# Nanobody mutations at the interface with a HEPN domain-containing protein

The target was a HEPN domain-containing protein from Lachnospiraceae.

Target sequence: MQRIDPERKNHIQEGFILVQPTLLAIAKADLITAERLVDSDNKYIKHQAAYMTQQSIEKTLKYLIDLKTGSQPWGHDLEKLIRLAKSSGILIPETIDKHKTLYSSWEAVTRYYPQAIIRRDMIQKAITATKDWHYRLKNEGIK

Starting nanobody, numbered sequentially: DVQLQASGGGSVQAGGSLRLSCVASQNLSDSTIVGWYRQVPGSQRERVALILSRRIDYAGSVEGRFTISRDNAKNSIYLQMNNLKPEDSAVYYCRALDNGNYWGQGTQVTVSS

Here is the predicted structure of the unmutated complex.
């Protein structure tokens, strides 16, 4: 996601600008999407809210690890990403660390668990923790 | 497209000093995260120092010995490295990070016993 577009010259010459957003910028957008969906009465839309929350956490982790190491890790497994983040000296919010297995599972919810009930309050708890995390990062100058 | 040109590497004896420089081809915003990373062949790249908007972060192994700075008038990022140790030997890369992700080509630092 953070790769520099080698065709930057071309997009300027074509009269429009293609700006590659940071992973954190995308993670913030994913979280806003989750917030807009979480109060739906439709369980499949709530599945999308959970999925977008997991995506937000994943991208946040990958961005912070990249800042520490200069390399963006792969994969969707939040437990693995959290272990890597901790070994790099990154502080993980308590709520996210405590529920990392649950939040990690939301990546595949539509595919494997179309009939699952994901409680609104569990999604909202994750959204709130992630939003607070993004706010703290902003105050530290991480954008 | 921002290009970063790193320089100032070389060979020194342990206890010596070096100053690395990195010149950007365009002005960098005050809010752009800038910094230095280093890599020993076969190892993962690691952060040495970052200038964030309200703070400077150093790797624990270099704190007190290295000083990062920037000079926006010269589009330059610097790393003053004092009391160098053999374990500081690496290729040093400067980086600028905002909406884009820009890397310098690297400069070799070699510290002998």
């Amino acid at each position: 996601m953070q790769r520099i577009d080698p065709e930057r010259k071309n997009h300027i010459q074509e009269g429009f600008i293609l700006v590659q957003p940071t992973l954190l910028a995308i993670a913030k957008a994913d979280l806003i999407t989750a917030e807009r969906l979480v109060d739906s009465d439709n369980k499949y839309i709530k599945h999308q809210a959970a999925y977008m929350t997991q995506q937000s956490i994943e991208k946040t982790l990958k961005y912070l690890i990249d800042l520490k190491t200069g390399s963006q890790p792969w994969g969707h497994d939040l437990e693995k990403l959290i272990r890597l983040a901790k070994s790099s000296g990154i502080l993980i919010p308590e709520t996210i660390d405590k529920h990392k297995t649950l939040y990690s599972s939301w990546e595949a919810v539509t595919r494997y668990y179309p009939q699952a009930i994901i409680r609104r309050d569990m999604i909202q708890k994750a959204i709130t923790a992630t939003k607070d995390w993004h706010y703290r990062l902003k105050n530290e100058g991480i954008k | 497209d921002v290009q970063l040109q790193a320089s100032g590497g070389g060979s020194v004896q342990a206890g010596g000093s070096l100053r690395l420089s990195c010149v950007a081809s365009q002005n960098l915003s005050d809010s752009t995260i800038v910094g230095w990373y280093r890599q020993v062949p076969g190892s993962q790249r690691e952060r040495v120092a970052l200038i964030l908007s309200r703070r400077i972060d150093y790797a624990g192994s270099v704190e007190g010995r290295f000083t990062i700075s920037r000079d926006n008038a010269k589009n330059s990022i610097y790393l003053q490295m004092n009391n160098l140790k053999p374990e500081d030997s690496a290729v040093y890369y400067c980086r600028a990070l905002d909406n884009g992700n820009y890397w310098g080509q690297g400069t070799q630092v070699t510290v002998s016993s």

All complexes were modeled, so the structures and binding outcomes are predictions rather than measurements.

## CDR3 and its surroundings

In step 1, applying Arg95Tyr, Leu97Ala and Asp98Tyr to the binder lowered predicted binding sharply. Arg95 had formed a salt bridge and a backbone hydrogen bond with target Asp66, Leu97 had rested against target Tyr63 and Leu67, and Asp98 had only grazed target Thr22. The variant could not be placed reliably. Losing a charge pair and a hydrophobic contact together may have been responsible, but the effects could not be separated. The starting design remained the parent sequence.

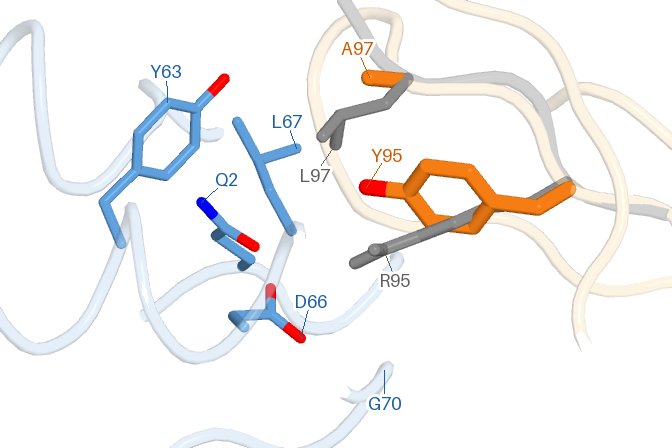
Arg95Tyr and Leu97Ala near target Tyr63, Asp66 and Leu67, with old side chains in gray, new ones in orange and target residues in blue. Throughout, dashed lines are the polar contacts of just the one model drawn; the description keeps to bonds found in a majority of the models.

In step 2, modeling suggested that Tyr102Asp greatly loosened binding, and it was discarded. Tyr102 had made no consistent contact with the target, and the variant had no dependable pose, so the contacts did not explain the loss.

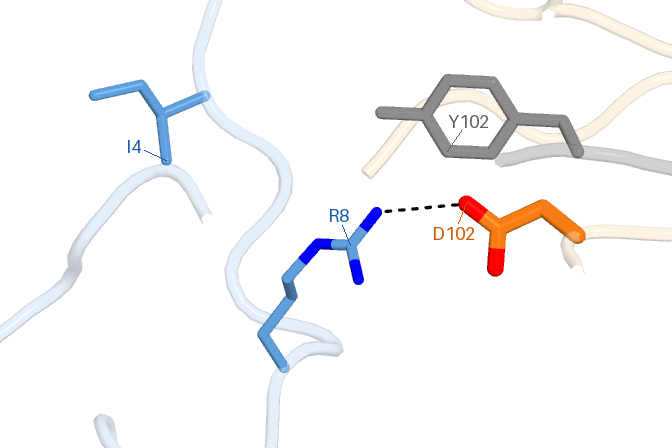
Tyr102Asp with target Ile4 and Arg8.

Carrying Asn99Gly in step 3, the binder improved in predicted binding and became the parent sequence. Asn99 had lain against target Val19, whereas glycine only brushed target Gln20, Pro21 and Thr22. Binder Leu97 also lost contact with target Leu67. Added packing thus could not account for the gain; glycine may have let the loop fit more easily along this stretch.

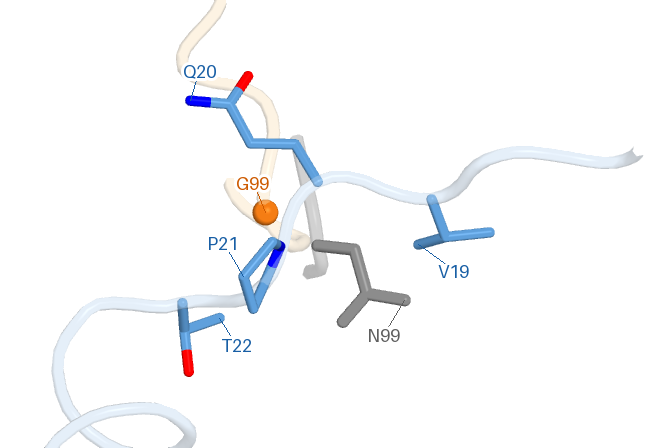
Asn99Gly beside target Val19, Gln20, Pro21 and Thr22.

In step 4, Ser53Gly, Gly100Leu and Asn101Asp together appeared to boost computed binding, and all three were kept. Leu100 packed against target Val19 and Pro21, where glycine had merely skimmed Gln20. Position 101, previously without a stable contact, formed a main-chain hydrogen bond with target Gln20, although its new charge lay near target Asp66. In CDR2, Gly53 gave up the serine's hydrogen bond to the backbone of target Gly141.

The pose also shifted. Binder Asp57 gained a salt bridge to target Lys68, and binder Leu97 reached target Thr22, while framework Arg47 lost its backbone bond to Lys68. No single mutation could be credited from this step alone.

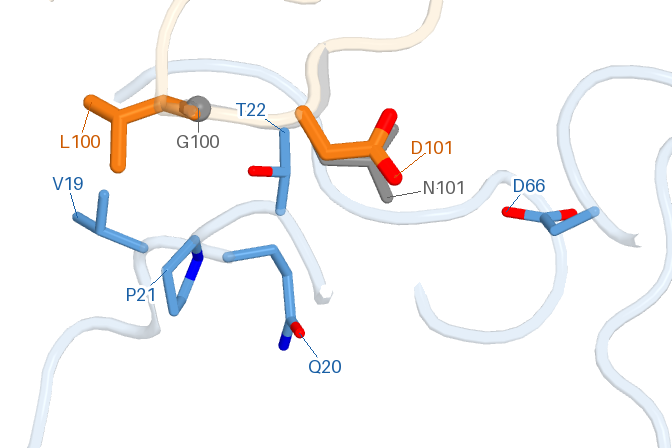
Asn101Asp and Gly100Leu near target Val19, Gln20, Pro21, Thr22 and Asp66, with the old binder laid onto the new pose.

When Leu97Lys was applied in step 5, predicted binding went down, and leucine was retained. Leucine had contacted target Thr22, Tyr63 and Leu67. Lysine kept only Tyr63 of these and added a salt bridge to target Asp66. The binder shifted, losing hydrogen bonds from its Ser31 to target Lys143 and from its Gly99 to target Thr22. The extra charge pair apparently did not make up for the poorer fit.

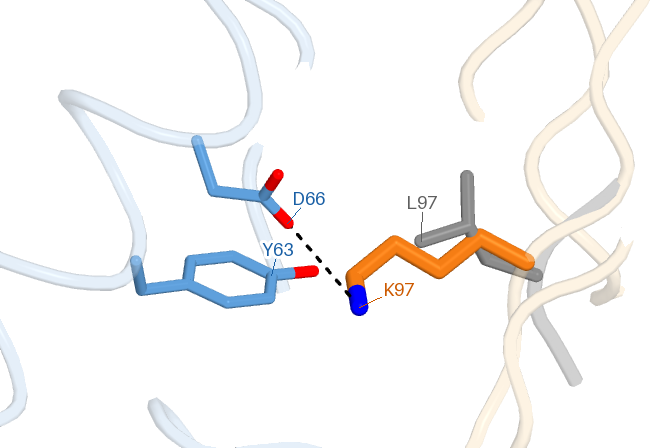
Leu97Lys with target Tyr63 and Asp66, with the old binder laid onto the new pose.

In step 6, the modeled complex suggested that Leu100Gly weakened binding, so the parent sequence stood. Glycine lost the packing against target Val19 and Pro21, and binder Leu97 slipped off target Thr22. This reversal isolated one mutation from step 4 and implied that covering these two nonpolar residues was useful.

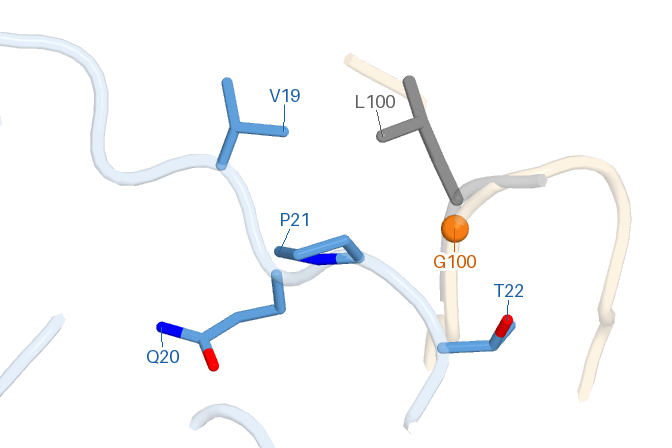
Leu100Gly beside target Val19, Gln20, Pro21 and Thr22.

## Around target Lys68 and the C-terminal tail

With Arg55Lys and Asp57Glu in CDR2, the step 7 binder was improved in predicted binding, and both were carried forward. Arg55 had sat close to the like charge of target Lys68, whereas Lys55 made no lasting contact. Glu57 preserved the salt bridge to Lys68 with a longer side chain. Relief of repulsion or a better reach could have helped, although binder Arg47 now approached Lys68 while packing against target Thr69.

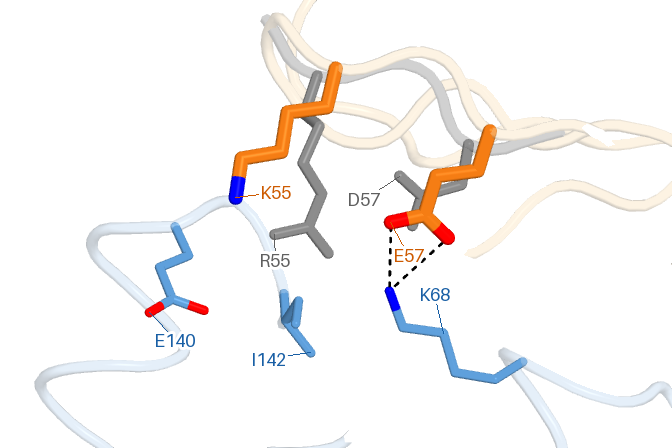
Asp57Glu and Arg55Lys with target Lys68, Glu140 and Ile142.

In step 8, Ile33Met in CDR1 appeared to compromise computed binding severely and was dropped. Isoleucine had lightly touched target Tyr63, Leu67 and Gly141 through Lys143. Methionine packed more closely against Ile142 and Lys143, but binder Arg47 lost its packing and backbone hydrogen bond with target Thr69. The longer side chain may have disturbed how the framework was seated.

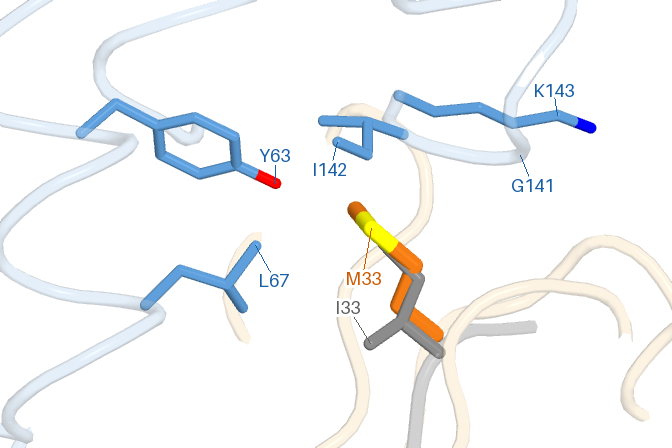
Ile33Met among target Tyr63, Leu67, Gly141, Ile142 and Lys143.

Applying Asp98Gly in step 9 reduced predicted binding, and aspartate stayed. By this point Asp98, in CDR3, formed a salt bridge with target Lys143, while glycine made no steady contact. The cost could have come from the lost charge pair, a more flexible loop, or both.

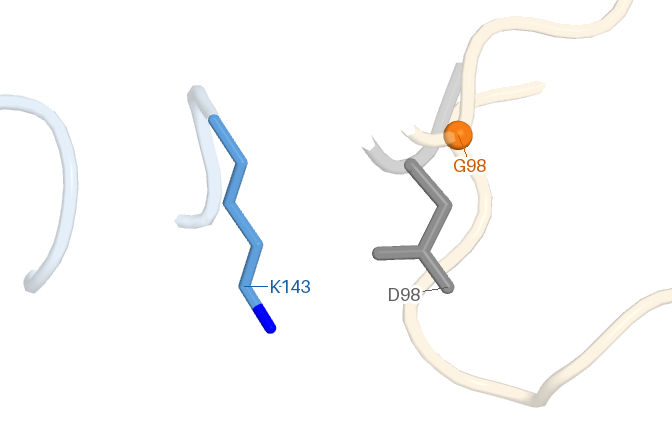
Asp98Gly with target Lys143.

In step 10, the model indicated that Leu52Tyr in CDR2 tightened binding, giving a new parent sequence. Leucine had packed only against target Ile142. Tyrosine kept that contact, extended to target Gly141 and Lys68, and hydrogen-bonded to Lys68. Binder Arg47 also exchanged its unfavorable proximity to that lysine's charge for a hydrogen bond to its backbone. A large ring with a polar tip seemed well suited to bridging the lysine and the tail.

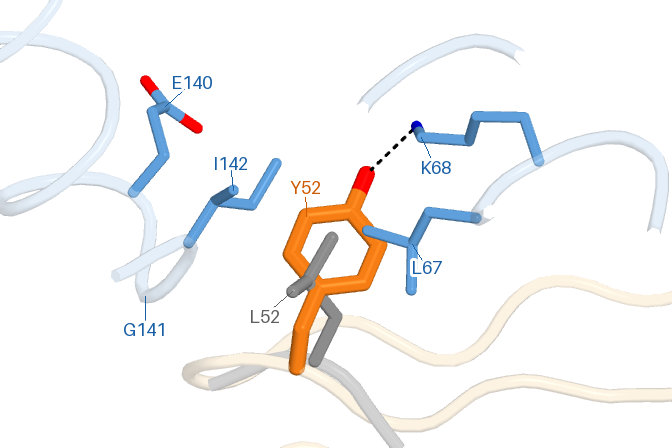
Leu52Tyr with target Leu67, Lys68, Glu140, Gly141 and Ile142.

## Target Asp66 and the flanking contacts

Carrying Arg95Met in step 11, the binder was heavily impaired in predicted binding, and the mutation was rejected. Methionine is long like arginine but uncharged, so it could not preserve the salt bridge to target Asp66. No reliable pose emerged, consistent with Arg95 anchoring the interface.

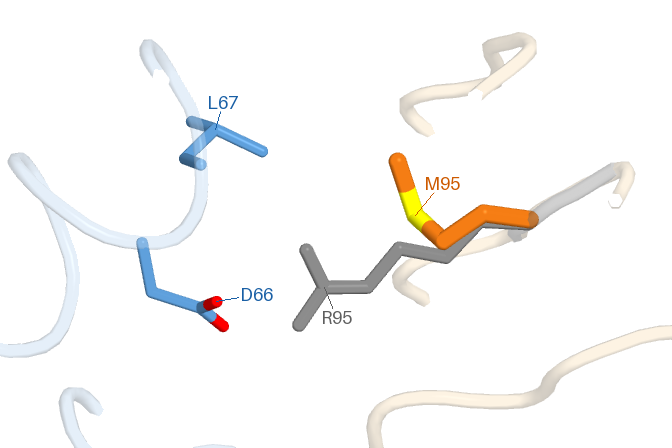
Arg95Met with target Asp66 and Leu67, with the variant laid onto the earlier pose.

In step 12, Lys55Arg with Leu97Asn appeared neutral for computed binding, and neither was adopted. Arg55 reached target Glu140, which lysine had not. Asn97 kept leucine's contacts with target Thr22 and Tyr63 and added a hydrogen bond to Tyr63, but lost Leu67. Binder Ser31 and Asp98 both let go of target Lys143. Gains and losses may have canceled.

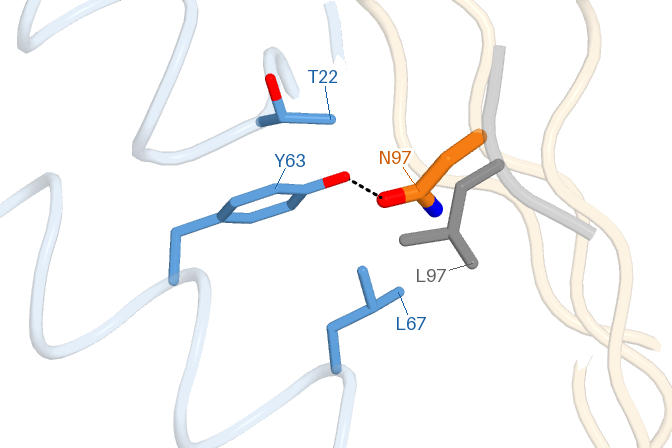
Leu97Asn with target Thr22, Tyr63 and Leu67.

When Ile33Glu and Arg95Met were combined in step 13, predicted binding fell steeply, and the parent sequence was kept. The pair put a charge where isoleucine had packed against target Ile142 and removed the partner of target Asp66. The variant could not be positioned with confidence. Because Arg95Met alone had done the same, little could be concluded about Glu33.

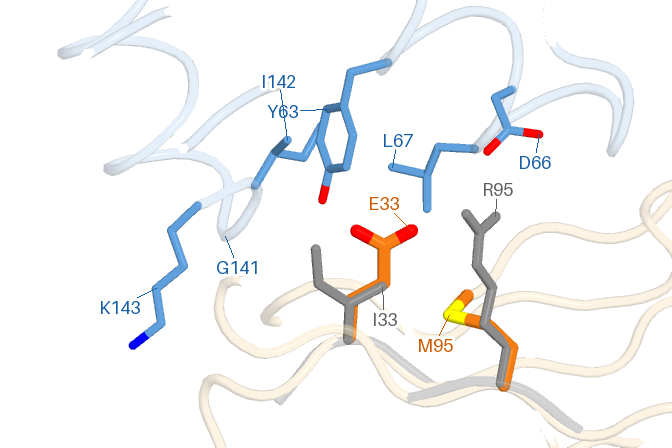
Ile33Glu and Arg95Met near target Tyr63, Asp66, Leu67, Ile142 and Lys143, with the variant laid onto the earlier pose.

In step 14, modeling suggested that Asp98Leu with Tyr102Met left binding essentially unchanged, and they were not carried forward. Leu98 replaced the salt bridge to target Lys143 with a glancing contact. Met102 packed against target Val19, whereas tyrosine had only grazed target Arg8. The pose moved, and binder Leu100 lost target Pro21. The salt bridge was therefore dispensable in this combination, perhaps offset by the new packing.

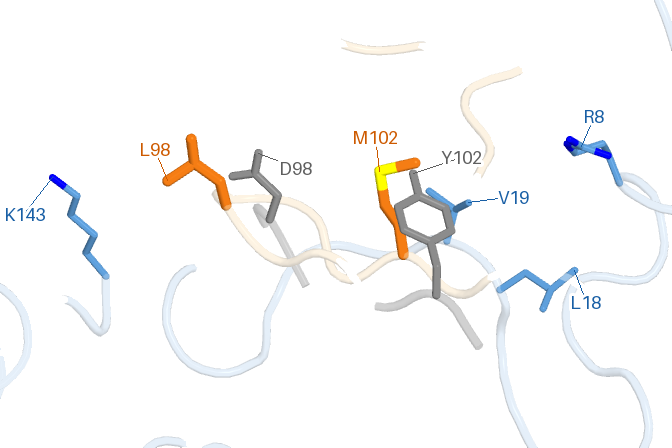
Tyr102Met and Asp98Leu with target Arg8, Leu18, Val19 and Lys143.

Bearing Tyr52His and Arg95Lys in step 15, the binder was far weaker in predicted binding, and both were discarded. Histidine offered a smaller ring where tyrosine had spanned target Lys68, Gly141 and Ile142, and lysine altered the group facing target Asp66. With no trustworthy pose, the loss could not be assigned to either.

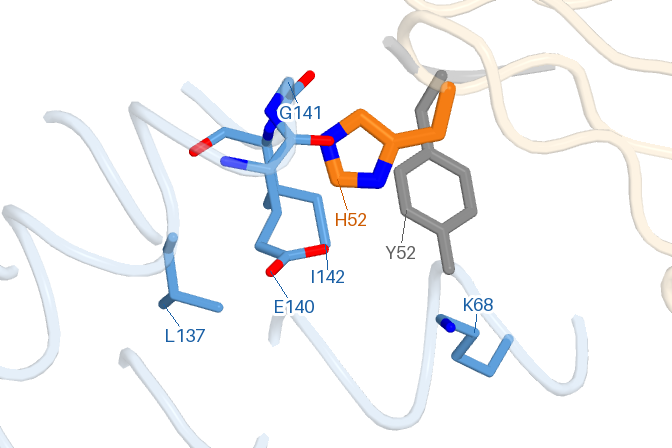
Tyr52His near target Lys68, Glu140, Gly141 and Ile142, with the variant laid onto the earlier pose.

In step 16, Arg95Lys alone appeared to compromise computed binding badly, and arginine was retained. Lysine still formed the salt bridge with target Asp66, but binder Leu97 lost target Thr22 and binder Leu100 lost target Pro21. Positive charge was evidently insufficient. Arginine's reach and flat, multidentate guanidinium group may have held CDR3 in position.

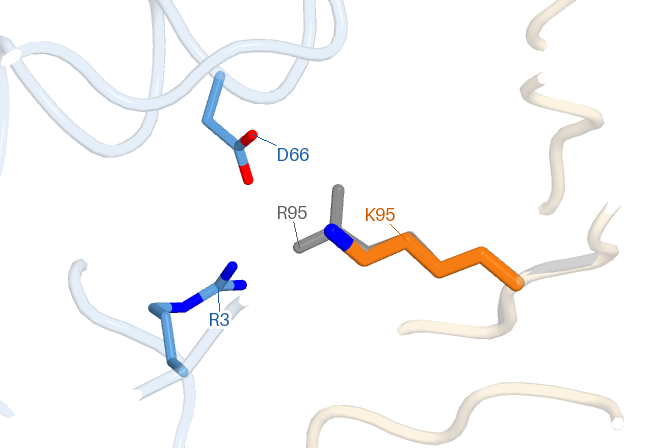
Arg95Lys with target Arg3 and Asp66, with the old binder laid onto the new pose.

## The interface as a whole

The best design was the parent sequence from step 10, carrying Leu52Tyr, Ser53Gly, Arg55Lys, Asp57Glu, Asn99Gly, Gly100Leu and Asn101Asp. Its complex was modeled with confidence, and its predicted binding was far better than that of the starting design.

Final sequence: DVQLQASGGGSVQAGGSLRLSCVASQNLSDSTIVGWYRQVPGSQRERVALIYGRKIEYAGSVEGRFTISRDNAKNSIYLQMNNLKPEDSAVYYCRALDGLDYWGQGTQVTVSS

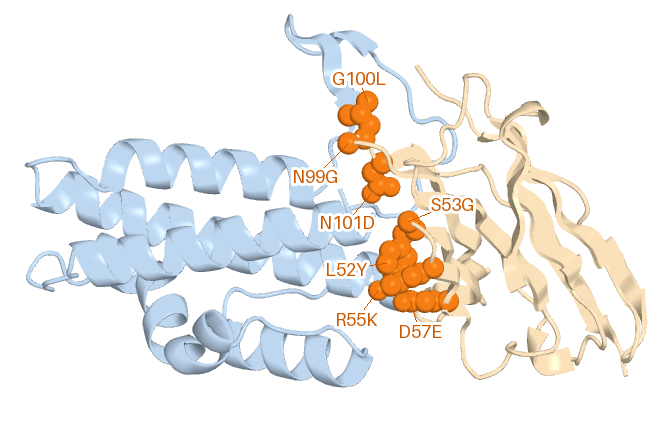
The whole final complex, with the target in pale blue, the binder in pale orange and the side chains that differ from the start as orange spheres.

The predictions favored arginine at binder position 95, opposite target Asp66, followed by a CDR3 that lay along target Val19 to Thr22. There, binder Gly99 and Asp101 supplied backbone hydrogen bonds and Leu100 supplied hydrophobic cover. Position 97 suited an uncharged side chain against target Thr22 and Tyr63, with leucine also reaching Leu67.

Target Lys68 was best served by binder Tyr52 and an acidic residue at 57, with framework Tyr37, Arg45 and Arg47 hydrogen-bonding to the target backbone from Leu67 to Gly70. At the tail, the models favored binder Ile33 against target Ile142, while binder Ser31 and Asp98 made more negotiable contacts with target Lys143.

The predictions argued against replacing binder Arg95, even with lysine, and against methionine at 33, lysine at 97, glycine at 98 or 100, and aspartate at 102. An added contact was not enough when it came at the expense of neighboring ones.